Engineer: The target is photosystem reaction center subunit H from Actinomycetes: MFPAENLRDWIGLKVVDPADKSIGSLDAVYVDTITDQPSFLTVKVGMFGRQRLVFVPALGATVTPKAVRVRYPKDLVRDAPSIEVDGELVVAEEPTVFVYYELDYGSGAERRLARR

The starting antibody Fv is: VH: EVQLVESGGGLVQPGGSLRLSCAASGFTFSDYKMNWVRQAPGKGLEWVGEIKKKINDYTTHYAESVKGRFTISRDDSKNSLYLQMNSLKTEDTAVYYCARATILSRRKLTPEEQKFPWGQGTTVTVSS VL: DIVMTQTPLSLSVTPGQPASISCKSSQSFVNDFLQTVLNWVLQKPGQSPQRLIYEVSKRDSGVPDRFSGSGSGTDFTLKISRVEAEDVGVYYCMQGMQRITFGQGTKLEIK

Computed backbone of the complex, before any changes:
Amino acid sequence: MFPAENLRDWIGLKVVDPADKSIGSLDAVYVDTITDQPSFLTVKVGMFGRQRLVFVPALGATVTPKAVRVRYPKDLVRDAPSIEVDGELVVAEEPTVFVYYELDYGSGAERRLARR
Amino acid sequence: EVQLVESGGGLVQPGGSLRLSCAASGFTFSDYKMNWVRQAPGKGLEWVGEIKKKINDYTTHYAESVKGRFTISRDDSKNSLYLQMNSLKTEDTAVYYCARATILSRRKLTPEEQKFPWGQGTTVTVSS
Amino acid sequence: DIVMTQTPLSLSVTPGQPASISCKSSQSFVNDFLQTVLNWVLQKPGQSPQRLIYEVSKRDSGVPDRFSGSGSGTDFTLKISRVEAEDVGVYYCMQGMQRITFGQGTKLEIK
């Protein structure tokens, strides 16, 4: 769904919800280490000086020259797991990101997220 | 008050089919992932499967013991959950319970949202 | 799937004495983001399972205060401060963080 190629081209684009409400700007793409396909996006949100990176599924997301549109409403994404700007997702917190969106973490043995 | 009422249980021969229903009331059914749980005579509790919400495309997952034979569906307009059971085996003999998943959120949840309601169950007997 | 392991699987208690049941999960759910969906259920002889404890430590309506739940991470405990005859049955822990899984059950008997 979300493009697997030229991921750097989309960094910084405005991210909107299904009703075109602005969520923030695209920070990074996290891929599934088993499939190498986009799994989650991080979106930079928040007020100047108090920004954070929230996780939102790449599932159902689309890209245009102007914006990334995610499947999930802004209010749901705003309350999602987040990390500090320039932070990394700790491996132990990966299940929390999937569980919040009610997505399968699978067997738990081999599924992992990797920043690209 | 939250209520979940299972129905449709009965006696069926091995290889037969049966459809269970669960009527939900007292909460916004469409906001919750739903589950089927069962207990065979003299055995422990066993998860059968789940069905997710509309935003998750109503995706389903099943215990390996029932995969390919059982199908979970829901009708949010009727506040109803269903379990279609095909190719029944004697090992499927159990009391079947409809169970509501707990919401996972950072916002302050009400006591009702934190609980895990389930029904009284409906009995399925698979026997010659 | 998350495996829930109960100990002991069987327990005989003199009336009025305390009882303690351990439940360990194969994965930790300790974080400051999501509540821990760890529940305790009692099935009395000849009855359907009934809710006792939800969210680790919260008693369901009508559950006596002699029942208490605690724990975090992978380790959870149900305690009964003074066992009564009506407490006999099988106790299950269950997690609802992902696909529901149950412990094996702990049978409590009066000796």

Where do they meet?

Analyst: The structures and outcomes here all come from a prediction model, with no binding measured. Numbering runs sequentially along each chain. VH CDR-H2 meets target Arg71, Tyr72 and the acidic loop bearing Glu102 and Asp104. VL CDR-L1 rests against target Ala80, Pro81 and a helix carrying Thr96, Val99 and Tyr100.

Engineer: The opening round is VH R106F, in CDR-H3, where arginine grazes target Asp79, Ala80 and Ser82. What happens?

Analyst: It is a large predicted loss, and the complex cannot be placed reliably. Positive charge near target Asp79 may matter, though such faint contacts explain little. The start remains the template.

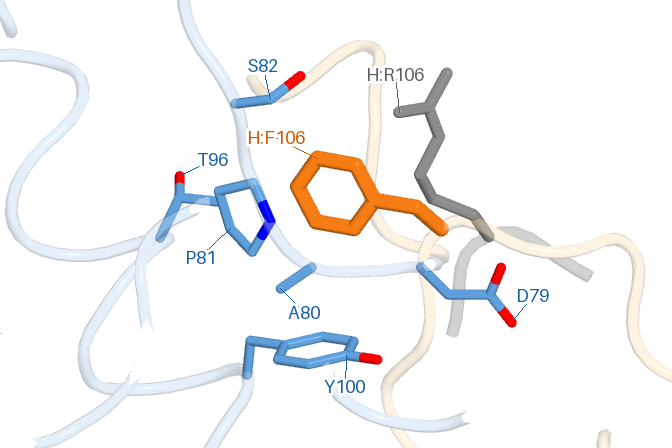
VH R106F near target Asp79, Ala80 and Ser82, with the old side chain gray, the new orange and target residues blue. In every panel, a dashed line is a polar contact in that particular model; the text goes by what most predictions agree on, which may be fewer bonds.

Engineer: What about VL V37A? That CDR-L1 valine has no lasting target contact.

Analyst: Predicted binding is stronger, and this becomes the template. Alanine also stays off the target, while VL Asn31 now leans on target Thr96. The effect may be indirect, through loop shape.

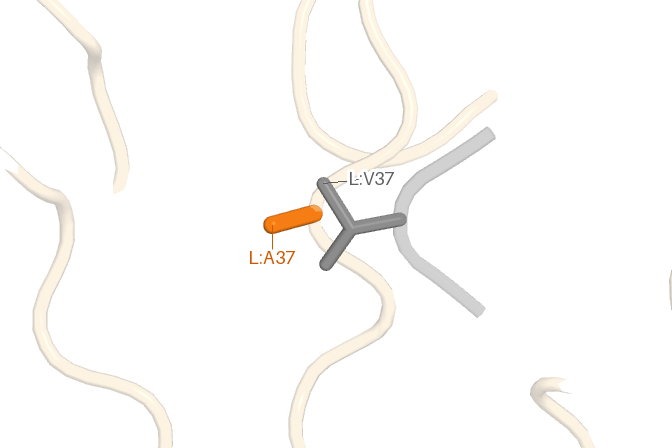
VL V37A, with no target residue close enough to draw.

Engineer: VH Glu50, in CDR-H2, sits near the like charge of target Asp104. How does E50K fare?

Analyst: The predicted effect is strongly negative. Lysine forms a salt bridge with target Asp104, but VL CDR-L1 shifts its packing, with Phe33 leaving target Pro81 and Leu34 leaving target Tyr100. Those shifts may outweigh the charge pair.

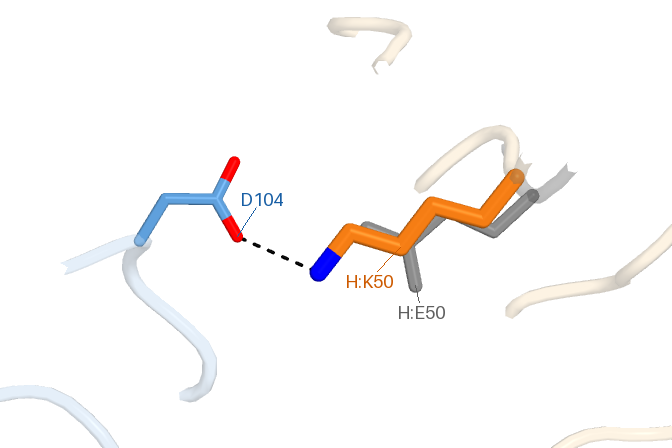
VH E50K beside target Asp104.

Engineer: Take VH E50I + VH D57R + VL F33N. VH Glu50 neighbors target Asp104, VH Asp57 in CDR-H2 pairs with target Arg71, and VL Phe33 covers target Ala80, Pro81 and Thr96.

Analyst: Predicted binding is much weaker, with no dependable arrangement of the complex. Repulsion from target Arg71 and lost aromatic packing are plausible causes, but the edits cannot be separated.

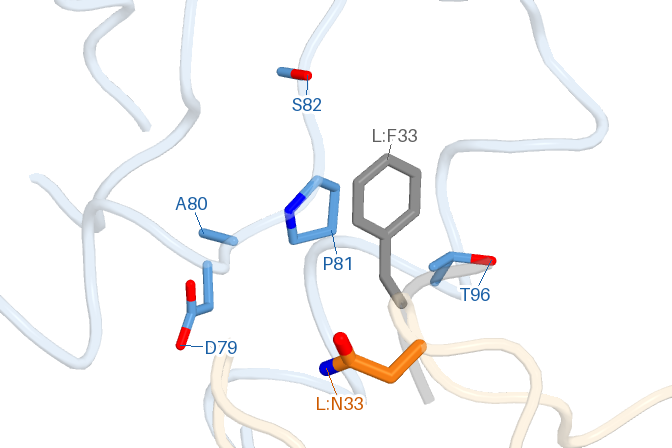
VL F33N laid onto the earlier design's pose, near target Ala80, Pro81 and Thr96.

Engineer: And VH T102K, at a CDR-H3 position without persistent target contact?

Analyst: That is a predicted loss. Lysine finds no partner either, and VH framework His61 stops packing against target Asp104. The contacts offer no direct explanation.

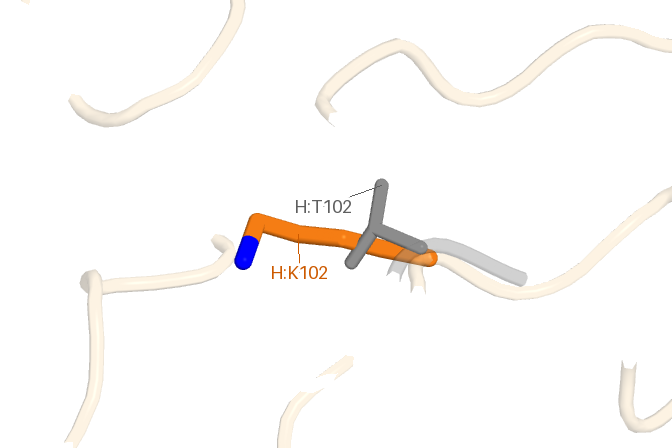
VH T102K, with no target residue within drawing range.

Engineer: VH D57A replaces the aspartate paired with target Arg71. What follows?

Analyst: A large predicted loss. Alanine only brushes the arginine, and although VH Lys52 gains packing against target Glu102, that apparently cannot replace the salt bridge.

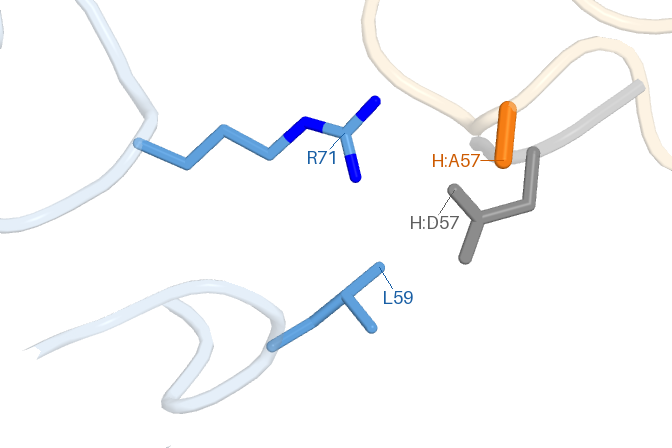
VH D57A beside target Leu59 and Arg71.

Engineer: What does VH D57T do at that same salt bridge?

Analyst: Predicted binding is again far weaker. Threonine scarcely reaches target Arg71. VH Arg107 gains contact with target Asp79, while VH His61 loses its packing against target Asp104. A small neutral residue seems a poor partner for the arginine.

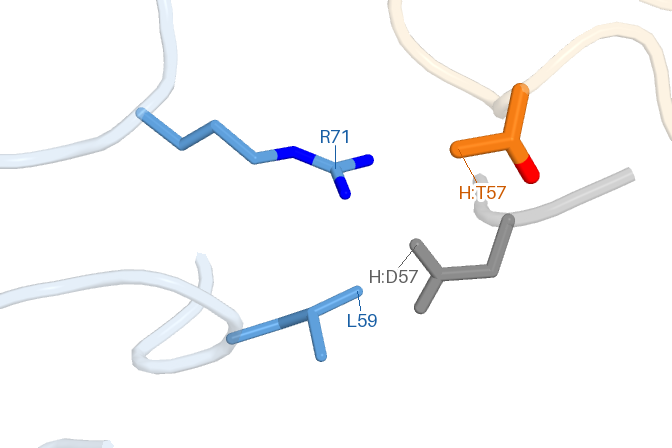
VH D57T beside target Leu59 and Arg71.

Engineer: In CDR-H3, VH Ser105 lies against target Tyr100. How about S105T?

Analyst: The predicted effect is positive, and the edit joins VL V37A in the template. Threonine only skims target Asp79 and Tyr100, so contacts do not explain the gain. Its branched side chain might steady the loop.

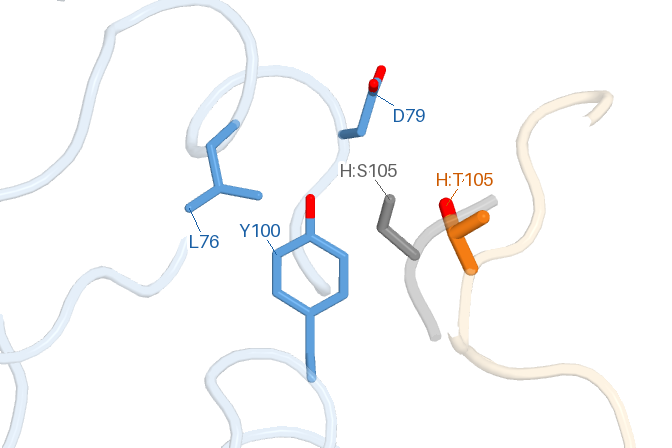
VH S105T near target Leu76, Asp79 and Tyr100.

Engineer: Consider VH K33L + VH D57Y + VL N31S. VH Lys33, in CDR-H1, touches target Glu102, VH Asp57 pairs with target Arg71, and VL Asn31 touches target Thr96.

Analyst: Together they give a predicted gain, and all enter the template. VH Leu33 keeps the Glu102 contact. VH Tyr57 lies against target Leu59 and Arg71 and hydrogen-bonds to the arginine, as the VH Lys54 backbone now does. VL Ser31 keeps Thr96 and adds a hydrogen bond to target Glu93. These additions may outweigh the lost VH Lys52 bond to target Glu102 and lost VL Phe33 packing against target Thr96, but this round credits no single edit.

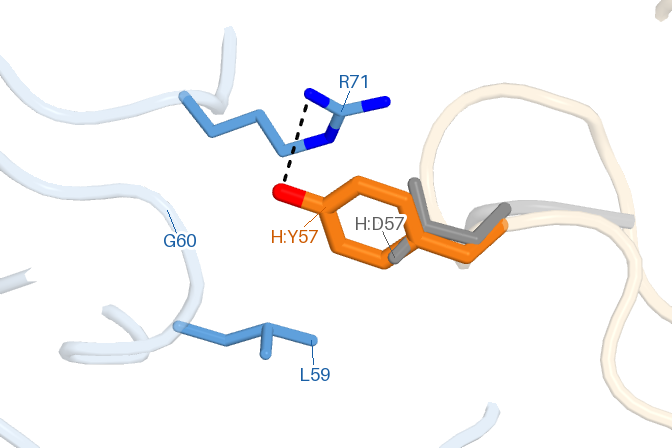
VH D57Y beside target Leu59, Gly60 and Arg71.

Engineer: VL Leu34, in CDR-L1, sits against target Thr96, Val99 and Tyr100. What comes of L34S?

Analyst: The predicted effect is sharply negative. Serine makes no stable contact, and VL Ser31 and Asp32 lose their hydrogen bonds to target Glu93. Leucine's hydrophobic bulk probably anchors the loop on the helix.

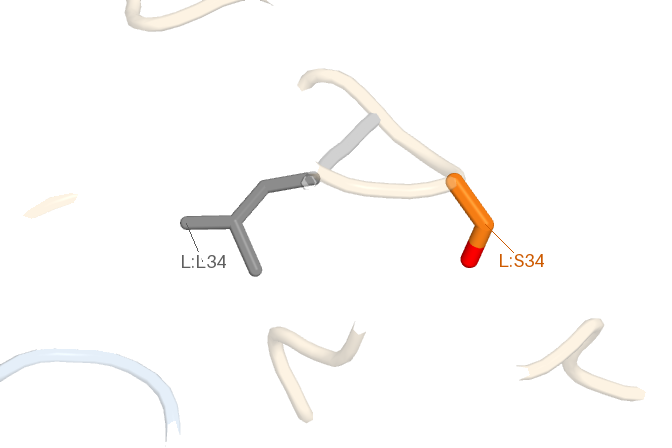
VL L34S, with the old binder laid onto the new pose and no target residue near enough to draw.

Engineer: Suppose VH Y57D alone restores aspartate where tyrosine meets target Leu59 and Arg71.

Analyst: Predicted binding is weaker. The salt bridge returns, but the Leu59 packing and the VH Lys54 backbone bond to Arg71 disappear. This isolates tyrosine as the better residue in this template, probably because it combines packing with hydrogen bonding.

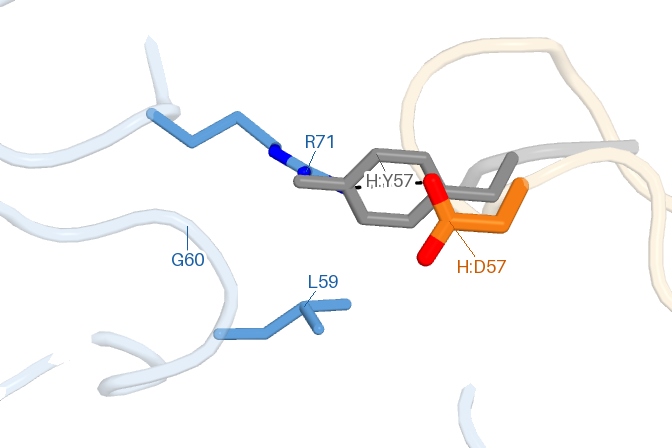
VH Y57D beside target Leu59, Gly60 and Arg71.

Engineer: VL Asp32 bonds through its backbone to target Glu93, with their negative charges close. What does D32Y do?

Analyst: Predicted binding is essentially unchanged, so the template keeps aspartate. The backbone bond survives and the like-charge pairing goes, suggesting that this repulsion costs little.

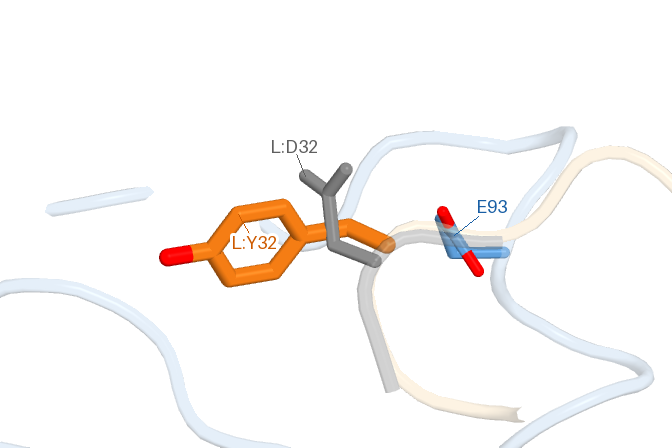
VL D32Y beside target Glu93.

Engineer: And VH N56I? This CDR-H2 asparagine hydrogen-bonds to target Tyr72 and the Tyr101 backbone, and touches Leu103.

Analyst: The result is a predicted loss. Isoleucine contacts target Glu102 and Leu103, but its side chain cannot make those hydrogen bonds, which likely matter more than the added packing.

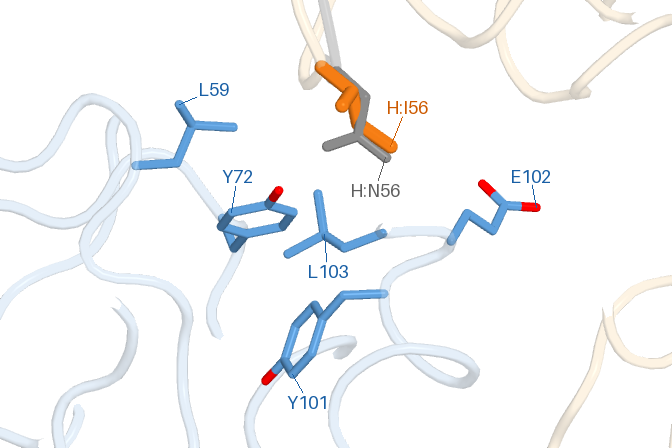
VH N56I among target Tyr72, Tyr101, Glu102 and Leu103.

Engineer: VH Leu33 rests against target Glu102. How does L33E turn out?

Analyst: Predicted binding is much weaker. Glutamate keeps the contact but puts acid beside acid. Repulsion is the likely cause, since both lysine and leucine are accommodated here.

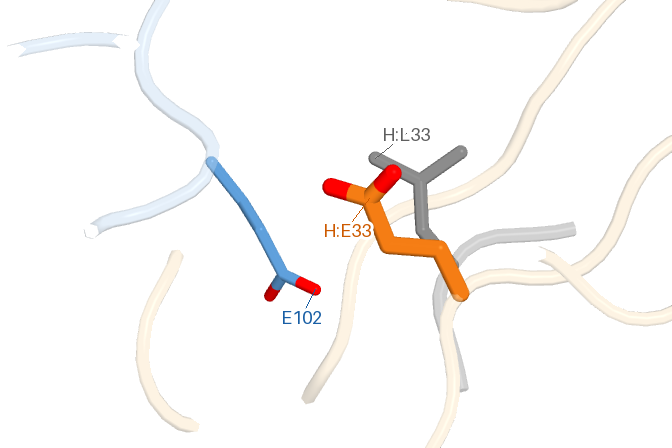
VH L33E beside target Glu102.

Engineer: What about VH Y57D + VH F116Q + VL S31N? VH Tyr57 engages target Leu59 and Arg71, VH Phe116 in CDR-H3 has no regular contact, and VL Ser31 meets target Glu93 and Thr96.

Analyst: The predicted effect is negative. VH Asp57 regains its salt bridge, VH Gln116 stays clear, and VL Asn31 only grazes target Thr96. VH Lys54 and Asn56 lose their hydrogen bonds to the target. Removing tyrosine probably contributes, as it does alone, but the other edits' shares are unknown.

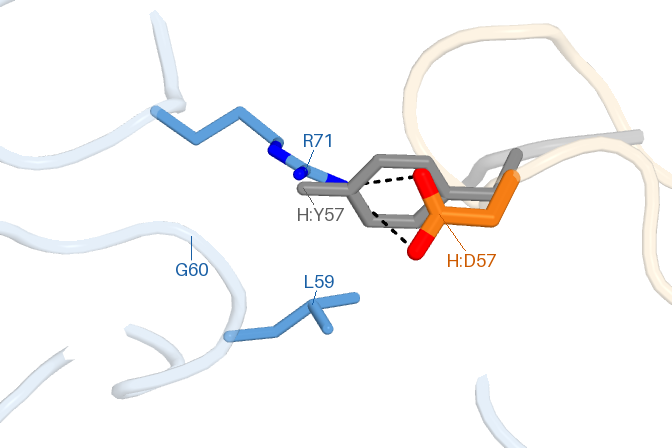
VH Y57D near target Leu59, Gly60 and Arg71.

Engineer: VL Phe33 now lies against target Pro81, Ser82 and Glu93. What does F33Y bring?

Analyst: The predicted effect is about neutral, and the template stands. Tyrosine covers target Ala80, Pro81 and Thr96 and hydrogen-bonds to the Ser82 backbone, while VL Ser31 and Asp32 lose their bonds to target Glu93. The changes may cancel.

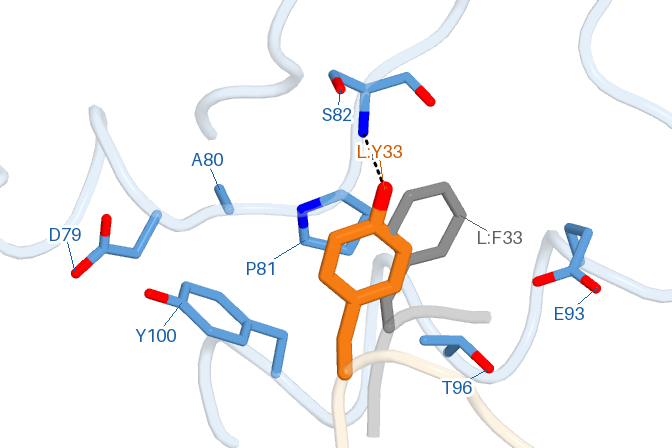
VL F33Y among target Ala80, Pro81, Ser82, Glu93 and Thr96.

Engineer: Which design is best overall?

Analyst: The one carrying VH K33L + D57Y + S105T and VL N31S + V37A, with far stronger predicted binding than the start: VH: EVQLVESGGGLVQPGGSLRLSCAASGFTFSDYLMNWVRQAPGKGLEWVGEIKKKINYYTTHYAESVKGRFTISRDDSKNSLYLQMNSLKTEDTAVYYCARATILTRRKLTPEEQKFPWGQGTTVTVSS VL: DIVMTQTPLSLSVTPGQPASISCKSSQSFVSDFLQTALNWVLQKPGQSPQRLIYEVSKRDSGVPDRFSGSGSGTDFTLKISRVEAEDVGVYYCMQGMQRITFGQGTKLEIK

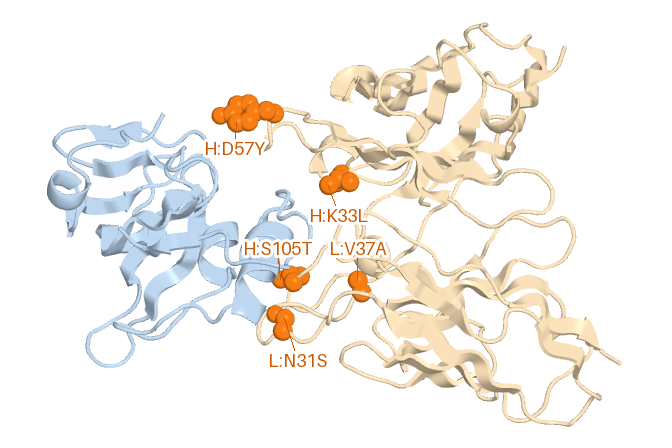
The final complex, with the target pale blue, the binder pale orange and side chains that differ from the start as orange spheres.

Engineer: What does this target want from a binder?

Analyst: The predictions favor tyrosine at VH 57 against target Leu59 and Arg71, with aspartate second, and a hydrogen-bonding asparagine at VH 56. They favor hydrophobic leucine at VL 34 on the target helix, and accept either phenylalanine or tyrosine at VL 33. VH Thr105 and VL Ala37 help, perhaps indirectly.

VH Lys53 pairs with target Glu102, and VH Lys52 and VL Arg99 with target Asp104, though no round varies them. VH Leu33 and VL Ser31 fit the modelled interface, but their individual benefit is unresolved.

The predictions disfavor an acid at VH 33, small neutral residues at VH 57, isoleucine at VH 56, serine at VL 34 and phenylalanine at VH 106. Lysine at VH 50 or 102 also weakens predicted binding, so adding positive charge is no sure gain, even on this acidic site.